# Editing a nanobody against a hemerythrin-like protein

A helical lysine, its long charged side chain surrounded by nanobody loops, distinguished the site on the target, a hemerythrin-like metal-binding protein from Sediminispirochaeta. All structures and binding changes described here were computational predictions, not experimental observations.

Target sequence: MSLITWNSDYELGIPGIDAQHKKFVEILNTFYDQLAASDIESKTKTLLDEVLDYTLYHFIEEERFMTKMGYEKLEEHKRLHEEIRGKIQAFRTSMDEGKLVMSMKITSELKDWIKNHILIEDKKYAEKYLQTQQ

Starting nanobody: QVQLQESGGGLVQPGGSLRLSCSASGSTSSIDDMGWYRQALGKQRELVANIFIKGSTNYIDSVKGRFTISRDNAKNMVYLQMNSLKPEDTAVYFCNAGTMPYRPEGRYEEYWGQGTQVTVSS

A model of the two together, with the target as the first chain:
């Protein structure tokens, strides 16, 4: 069972970025499957740490790409990245404090954010980049 | 690992031209983008021009129309043709290359040359 079912609509046409998006979706789906099964809290925390680590890696790489291509809305895009990382970090902190509340609601919000971000926001810079190829 | 070597810097009068070259050696098959940055005395390093493996380019506004970046993928070379040079273009110019991995365990890596001085003065 997958939180996000990968398909070709998620492909921006930038192979390195597409590979990172696919890997991120895989990490997120693994976390969701563990959260839904819910018998091993320490494993869930570990998987959420993998989500946090990969988002940092991916966002730095994506922002570097946008810088090198000269994307004019780079700063707005960075703010979107900061917002979602802040939400994931707050959820992780609540787990450490024993205040795990609305875990399925939070994963639904993450799902919706990630889908919108890749399918809409990332496509904006990708389409601009692809228009300038060749 | 990737090694970058610049050449072509020098002293030139305002309005003159220079062509910078940069060769990449080592593990070059994963290089996706190459470009040029510059650092003037007392300033931060800034992007000047970048070119992706499929040809997309980006230039900062102050050099548009005067500088042209190009690459030869077969030779792992990148070039910066600099025309109509101004004293403001005086800086150390650094070659840069980025690698974008296609494997899930790989990470983007960035490599720098040691720099070549460009001086524009009468």
């Amino acid at each position: 069972m997958s939180l996000i079912t990968w398909n070709s609509d998620y492909e921006l046409g930038i192979p390195g970025i597409d590979a990172q998006h696919k890997k991120f979706v895989e990490i997120l789906n693994t976390f969701y499957d563990q959260l839904a099964a819910s018998d091993i809290e320490s494993k869930t925390k570990t998987l959420l740490d993998e989500v946090l680590d990969y988002t940092l890696y991916h966002f730095i790489e994506e922002e570097r790409f946008m810088t090198k291509m000269g994307y004019e809305k780079l700063e707005e895009h960075k703010r979107l990245h900061e917002e979602i990382r802040g939400k994931i970090q707050a959820f992780r902190t609540s787990m450490d404090e024993g205040k795990l509340v609305m875990s399925m609601k939070i994963t639904s919000e993450l799902k919706d954010w990630i889908k919108n971000h890749i399918l809409i926001e990332d496509k904006k810079y990708a389409e601009k980049y692809l228009q300038t190829q060749q | 690992q990737v090694q970058l070597q610049e050449s072509g810097g020098g002293l030139v009068q305002p309005g003159g031209s220079l062509r910078l070259s940069c060769s990449a050696s080592g593990s070059t098959s994963s290089i996706d983008d190459m470009g040029w940055y510059r650092q003037a005395l007392g300033k931060q390093r800034e992007l000047v021009a970048n070119i992706f493996i499929k040809g997309s380019t980006n230039y900062i506004d102050s050099v548009k129309g005067r500088f042209t970046i190009s690459r030869d993928n077969a030779k792992n070379m990148v070039y910066l043709q600099m025309n109509s040079l101004k004293p403001e273009d005086t800086a150390v110019y650094f070659c840069n290359a980025g690698t974008m991995p296609y494997r899930p365990e790989g990470r983007y890596e960035e490599y720098w040359g040691q720099g070549t001085q460009v001086t524009v003065s009468s």

Numbering ran sequentially along each chain, without an antibody scheme. That lysine, target Lys68, formed salt bridges with binder Asp33 and Glu110. Each variant was built on and compared with the reference, the best design up to that point.

## 1. p.Phe52Leu

Binder Phe52, in CDR2, rested against target Phe65, Lys68, Met69 and Tyr129. With leucine there, the modelled interface deteriorated. Leu52 reached only Tyr129, suggesting that it was too small to span this largely hydrophobic patch.

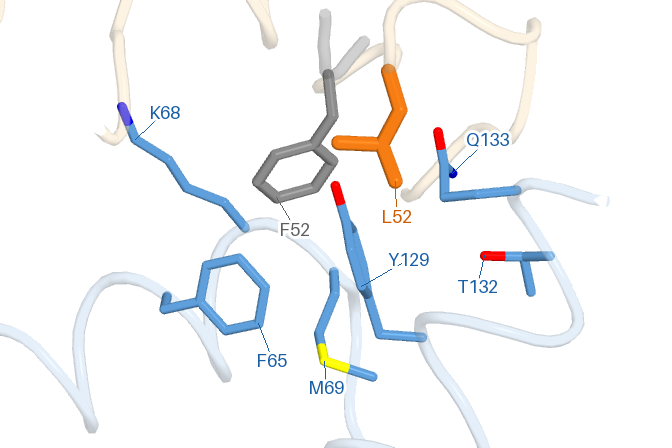
The p.Phe52Leu edit near Phe65, Lys68, Met69 and Tyr129, with the old side chain gray, the new one orange and target residues blue. Throughout, dashed lines are the polar contacts of just the one model drawn; the text counts only contacts that most of the models share.

## 2. p.Asn58Thr and p.Tyr108Phe

Binder Asn58 (CDR2) touched target Lys68 and Met69, hydrogen-bonding to the Lys68 backbone. Binder Tyr108 (CDR3) lay against target Glu61 and Arg64, with hydrogen bonds to Glu61 and Lys68. The variant ranked higher and became the reference.

Thr58 bonded to the backbones of both Lys68 and Met69. Phe108, lacking the hydroxyl, left Arg64 and Lys68 for target Gly16 and Ile17 while retaining Glu61. Either the added bond or the nonpolar packing could have helped; neither edit was isolated.

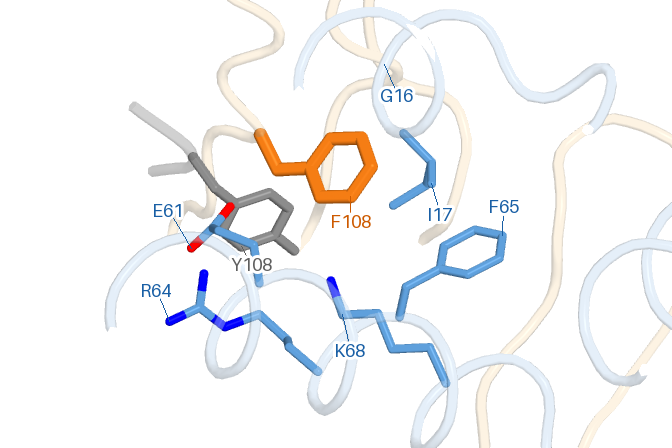
The p.Tyr108Phe edit near target Gly16, Ile17, Glu61, Arg64 and Lys68.

## 3. p.Phe52Leu

In the new reference, binder Phe52 still covered target Phe65, Lys68, Met69 and Tyr129. Leucine was computed to be unfavorable. It retained only Tyr129, and nearby binder Ser56 lost target Thr132 and Gln133, suggesting that the ring also steadied CDR2.

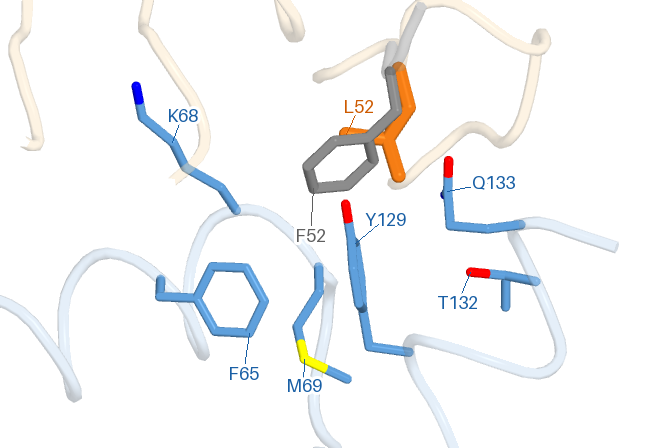
The p.Phe52Leu edit near target Phe65, Met69, Tyr129, Thr132 and Gln133.

## 4. p.Arg103Pro

Binder Arg103, in CDR3, had no persistent target contact. With proline, the modelled interface improved, and the edit was carried forward. Pro103 nestled against target Pro15 and Ala19, while binder Met100 gained target Ile14 and Pro15. The compact ring probably suited this nonpolar surface and may have stiffened the loop.

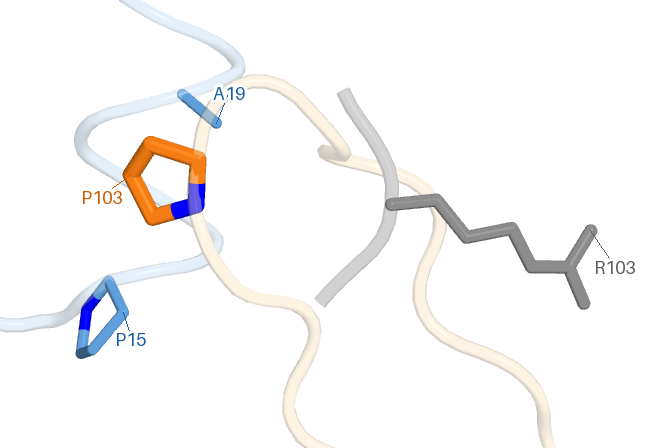
The p.Arg103Pro edit beside target Pro15 and Ala19, with the old binder superimposed on the new pose.

## 5. p.Pro103Gln

Glutamine replaced binder Pro103, which contacted target Pro15 and Ala19. This variant ranked lower. Gln103 found no lasting partner, and binder Pro101 lost target Gly16, consistent with a flexible polar residue loosening the loop.

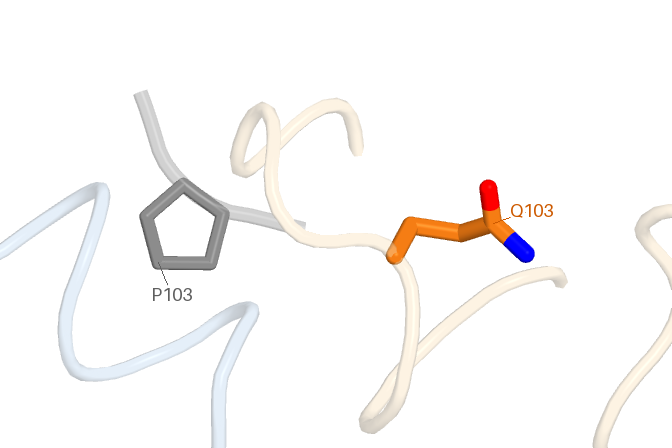
The p.Pro103Gln edit, with the old binder superimposed on the new pose and no target residue close enough to draw.

## 6. p.Pro103Glu

The same binder proline, beside target Pro15 and Ala19, became glutamate. The modelled interface deteriorated. Glu103 only grazed Ala19, and the backbone of binder Gly106 lost its hydrogen bond to target Gln20. A carboxylate presumably gained little from these nonpolar neighbors.

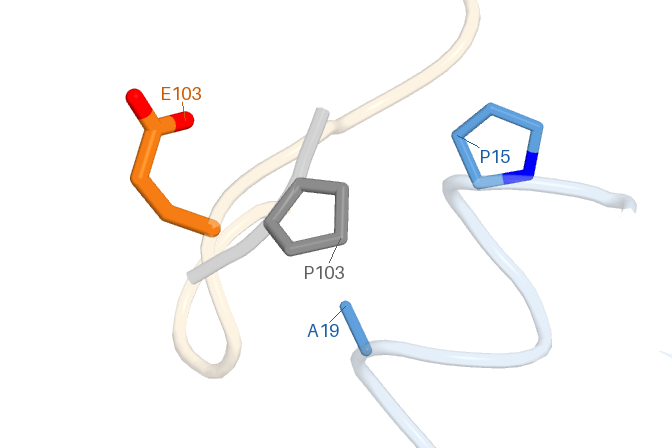
The p.Pro103Glu edit near target Pro15 and Ala19.

## 7. p.Pro101Asn and p.Pro103Ile

In CDR3, binder Pro101 touched target Gly16 and shared a backbone hydrogen bond with it, while Pro103 met target Pro15 and Ala19. The variant ranked far lower. Neither replacement held a stable contact. Removing both prolines may have relaxed the loop, although their contributions could not be separated.

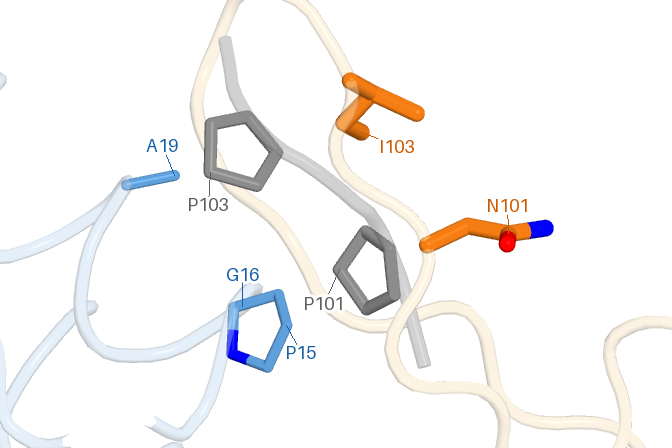
The p.Pro101Asn and p.Pro103Ile edits near target Pro15, Gly16 and Ala19.

## 8. p.Tyr102Phe and p.Phe108Tyr

Binder Tyr102 (CDR3) touched target Pro15, and binder Phe108 contacted target Gly16, Ile17, Gln20 and Glu61. Together, the edits were computed to be strongly unfavorable.

The pose shifted: Phe102 took over the surface Phe108 had covered, and Tyr108 returned to target Arg64 and Lys68. Binder Lys54, Ser56 and Thr58 all lost contacts, so the rearrangement may have come at the expense of CDR2.

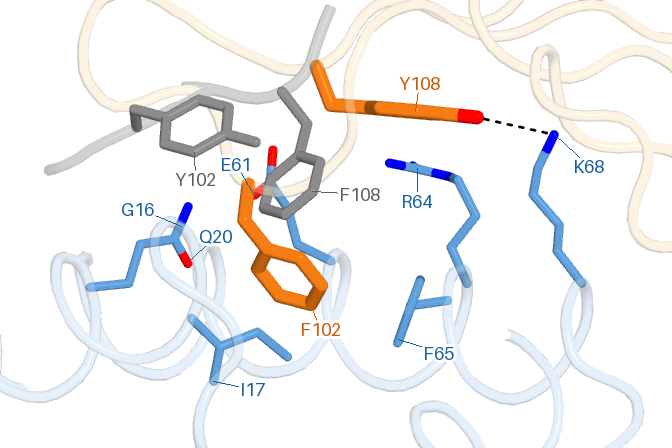
The p.Tyr102Phe and p.Phe108Tyr edits near target Gly16, Ile17, Glu61, Arg64 and Lys68.

## 9. p.Asn96Tyr

Binder Asn96, at the base of CDR3, hydrogen-bonded to target Lys68. With tyrosine, the modelled interface deteriorated sharply. Tyr96 also bonded to Lys68 and pressed against it, but the lysine lost its salt bridge to binder Glu110. The bulky ring probably crowded this polar cluster.

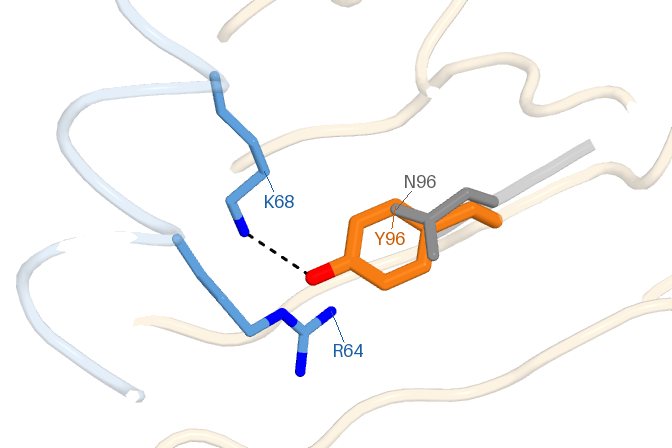
The p.Asn96Tyr edit near target Arg64 and Lys68.

## 10. p.Thr58Glu

Binder Thr58 hydrogen-bonded to the backbones of target Lys68 and Met69 and touched Met69 and Gly70. The glutamate variant ranked much lower. Glu58 kept only the packing with Met69, probably because a carboxylate cannot donate hydrogen bonds to the carbonyls at this helix end.

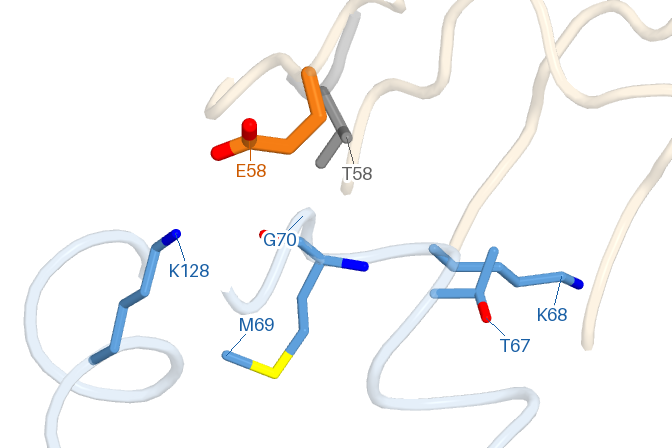
The p.Thr58Glu edit near target Lys68, Met69 and Gly70.

## 11. p.Thr58Ala

Alanine replaced binder Thr58, the hydrogen-bond partner of the target Lys68 and Met69 backbones. The edit was computed to be highly unfavorable. Ala58 touched Met69 but formed neither bond, suggesting that small size without a hydroxyl was insufficient.

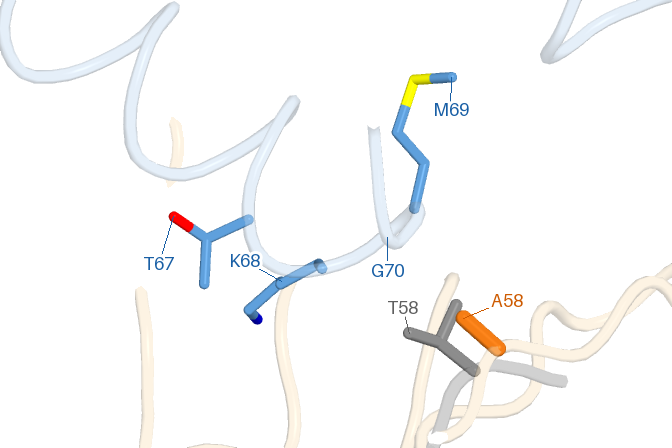
The p.Thr58Ala edit near target Lys68, Met69 and Gly70.

## 12. p.Thr58Lys

Lysine was placed at the same position, where threonine met target Lys68, Met69 and Gly70. The modelled interface deteriorated greatly. Lys58 retained contact with Met69 and Gly70 but lost the backbone bonds, its amine probably lying too far out. Binder CDR3 also lost contacts with target Pro15 and Gly16.

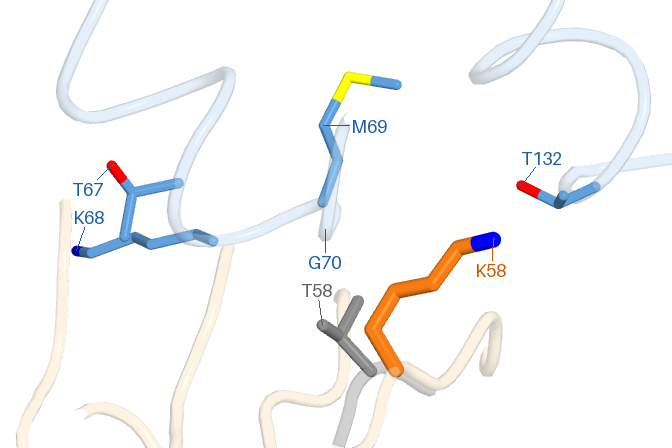
The p.Thr58Lys edit near target Lys68, Met69 and Gly70.

## 13. p.Phe52Leu

Leucine was tested alongside Pro103, replacing the binder ring that spanned target Phe65, Lys68, Met69 and Tyr129. The variant ranked far lower. Only the Tyr129 contact survived, and binder Ser56 and Thr58 also lost interactions, again pointing to an underfilled patch.

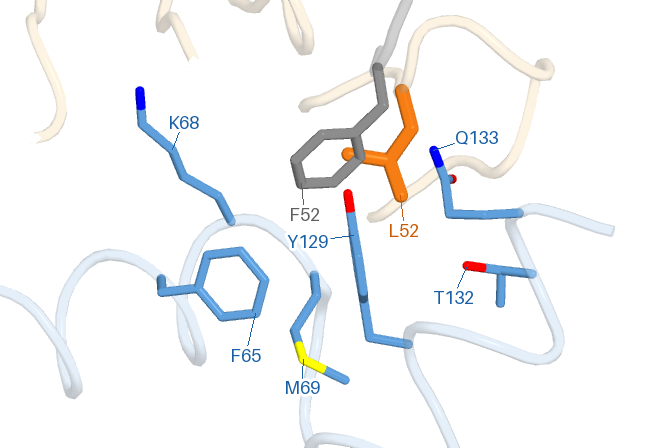
The p.Phe52Leu edit beside target Phe65, Lys68, Met69 and Tyr129.

## 14. p.Phe108Met

Binder Phe108 lay against target Gly16, Ile17, Gln20 and Glu61. Methionine was computed to be favorable, and this variant became the reference.

Met108 kept the packing with Gly16, Ile17 and Glu61, and its backbone hydrogen-bonded to Glu61 and target Arg64. Neighboring binder Arg107 gained a salt bridge with Glu61, plus packing and a backbone hydrogen bond with target Tyr57. The flexible hydrophobic chain may have let this stretch settle closer, outweighing contacts lost at binder Thr58, Pro101 and Tyr102.

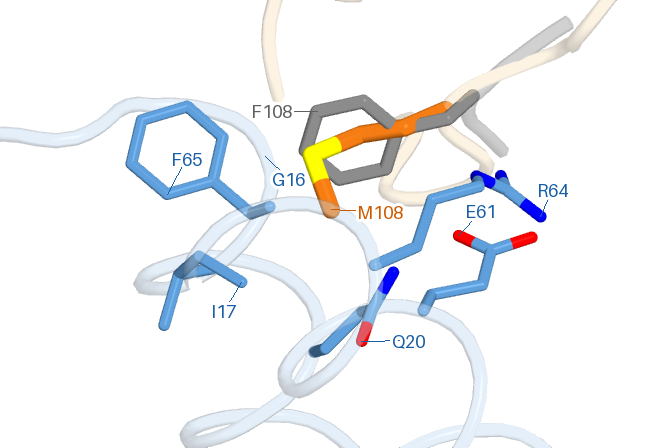
The p.Phe108Met edit near target Gly16, Ile17, Glu61 and Arg64.

## 15. p.Phe52Leu

With Met108 present, binder Phe52 still contacted target Phe65, Lys68, Met69 and Tyr129. On replacement with leucine, the modelled interface deteriorated markedly. Leu52 touched Tyr129 alone, and binder Ser56 lost target Thr132 and Gln133. The remodelled CDR3 apparently could not compensate for the missing ring.

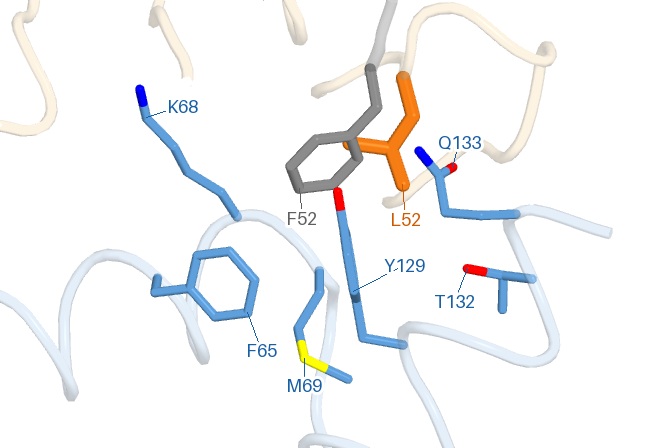
The p.Phe52Leu edit near target Phe65, Lys68, Tyr129, Thr132 and Gln133.

## 16. p.Asp32Pro

Binder Asp32, in CDR1, only brushed target Tyr129. The proline variant ranked far lower. Pro32 made no lasting contact, and binder Met100 moved from target Ile14 and Pro15 to Gly16 and Ile17. The slight direct contact did not explain the drop; proline may have distorted the backbone.

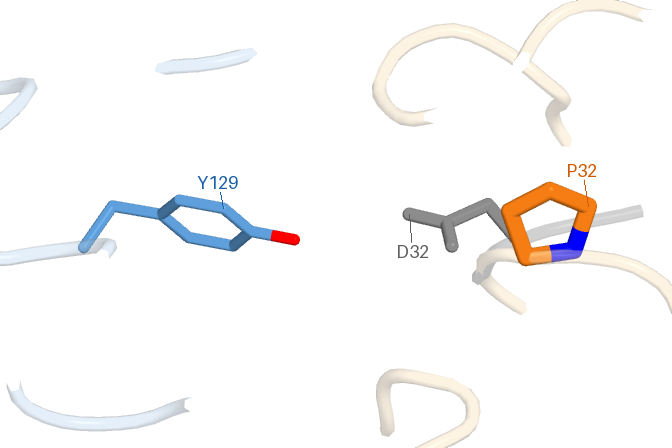
The p.Asp32Pro edit near target Tyr129.

## 17. p.Pro103Ile and p.Arg107Val

Binder Pro103 touched target Pro15, while binder Arg107 engaged target Tyr57 and formed a salt bridge with Glu61. The pair was computed to be strongly unfavorable. Ile103 had no consistent contact, and Val107 scarcely reached Tyr57. Losing the salt bridge, the proline's rigidity or both could have been responsible.

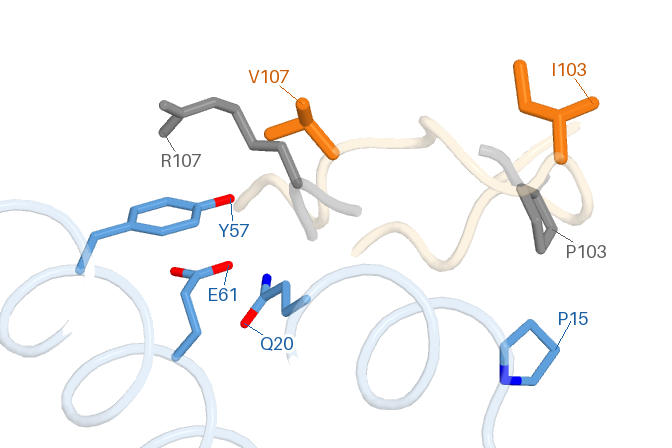
The p.Pro103Ile and p.Arg107Val edits near target Pro15, Tyr57 and Glu61.

## 18. p.Ser56Thr

Binder Ser56, in CDR2, touched target Thr132 and hydrogen-bonded to Gln133. The threonine variant ranked about level with the reference and was not retained. Thr56 bonded to Thr132 instead and also touched target Tyr129, so one small hydroxyl residue appeared to serve as well as the other.

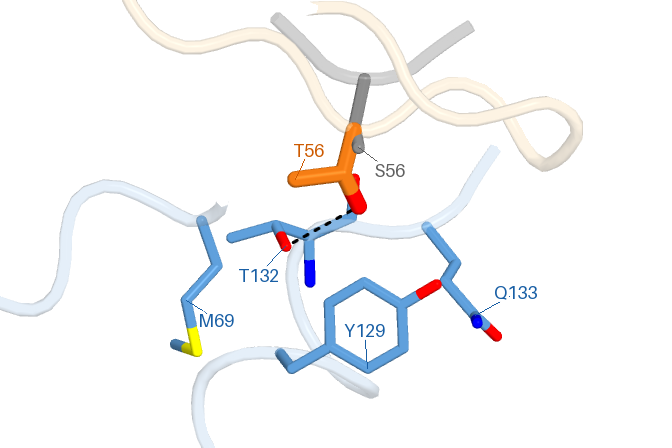
The p.Ser56Thr edit near target Tyr129, Thr132 and Gln133.

## Best design and target preferences

The best design was variant 14, carrying p.Asn58Thr, p.Arg103Pro and p.Tyr108Met. It ranked far higher than the start, with a confidently predicted interface.

Final nanobody: QVQLQESGGGLVQPGGSLRLSCSASGSTSSIDDMGWYRQALGKQRELVANIFIKGSTTYIDSVKGRFTISRDNAKNMVYLQMNSLKPEDTAVYFCNAGTMPYPPEGRMEEYWGQGTQVTVSS

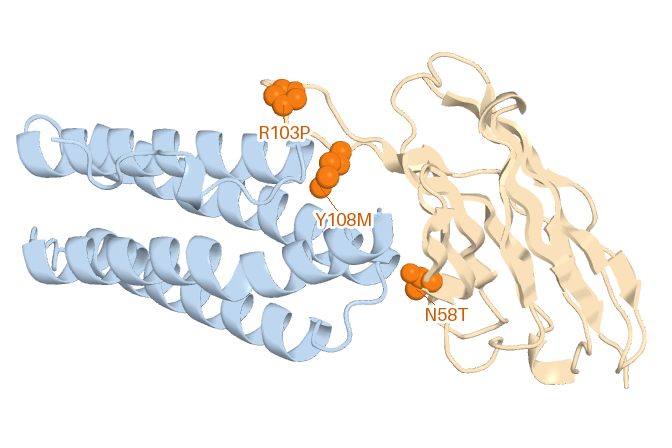
The final complex, with the target pale blue, the binder pale orange and side chains differing from the start as orange spheres.

In CDR2, the predictions favored an aromatic ring at binder position 52, covering target Phe65, Lys68, Met69 and Tyr129. They favored a short hydrogen-bond donor at 58, facing the Lys68 and Met69 backbones, and accepted serine or threonine at 56.

In CDR3, they favored proline at 103 against target Pro15, a flexible hydrophobic chain at 108 against Gly16 and Ile17, and compact, polar Asn96 sharing Lys68 with binder Asp33. Binder Arg107 and Glu110 formed salt bridges with target Glu61 and Arg64, respectively, although neither was edited alone.

The predictions argued against leucine at 52; alanine or long charged side chains at 58; long polar side chains at 103; a bulky ring at 96; and proline at 32.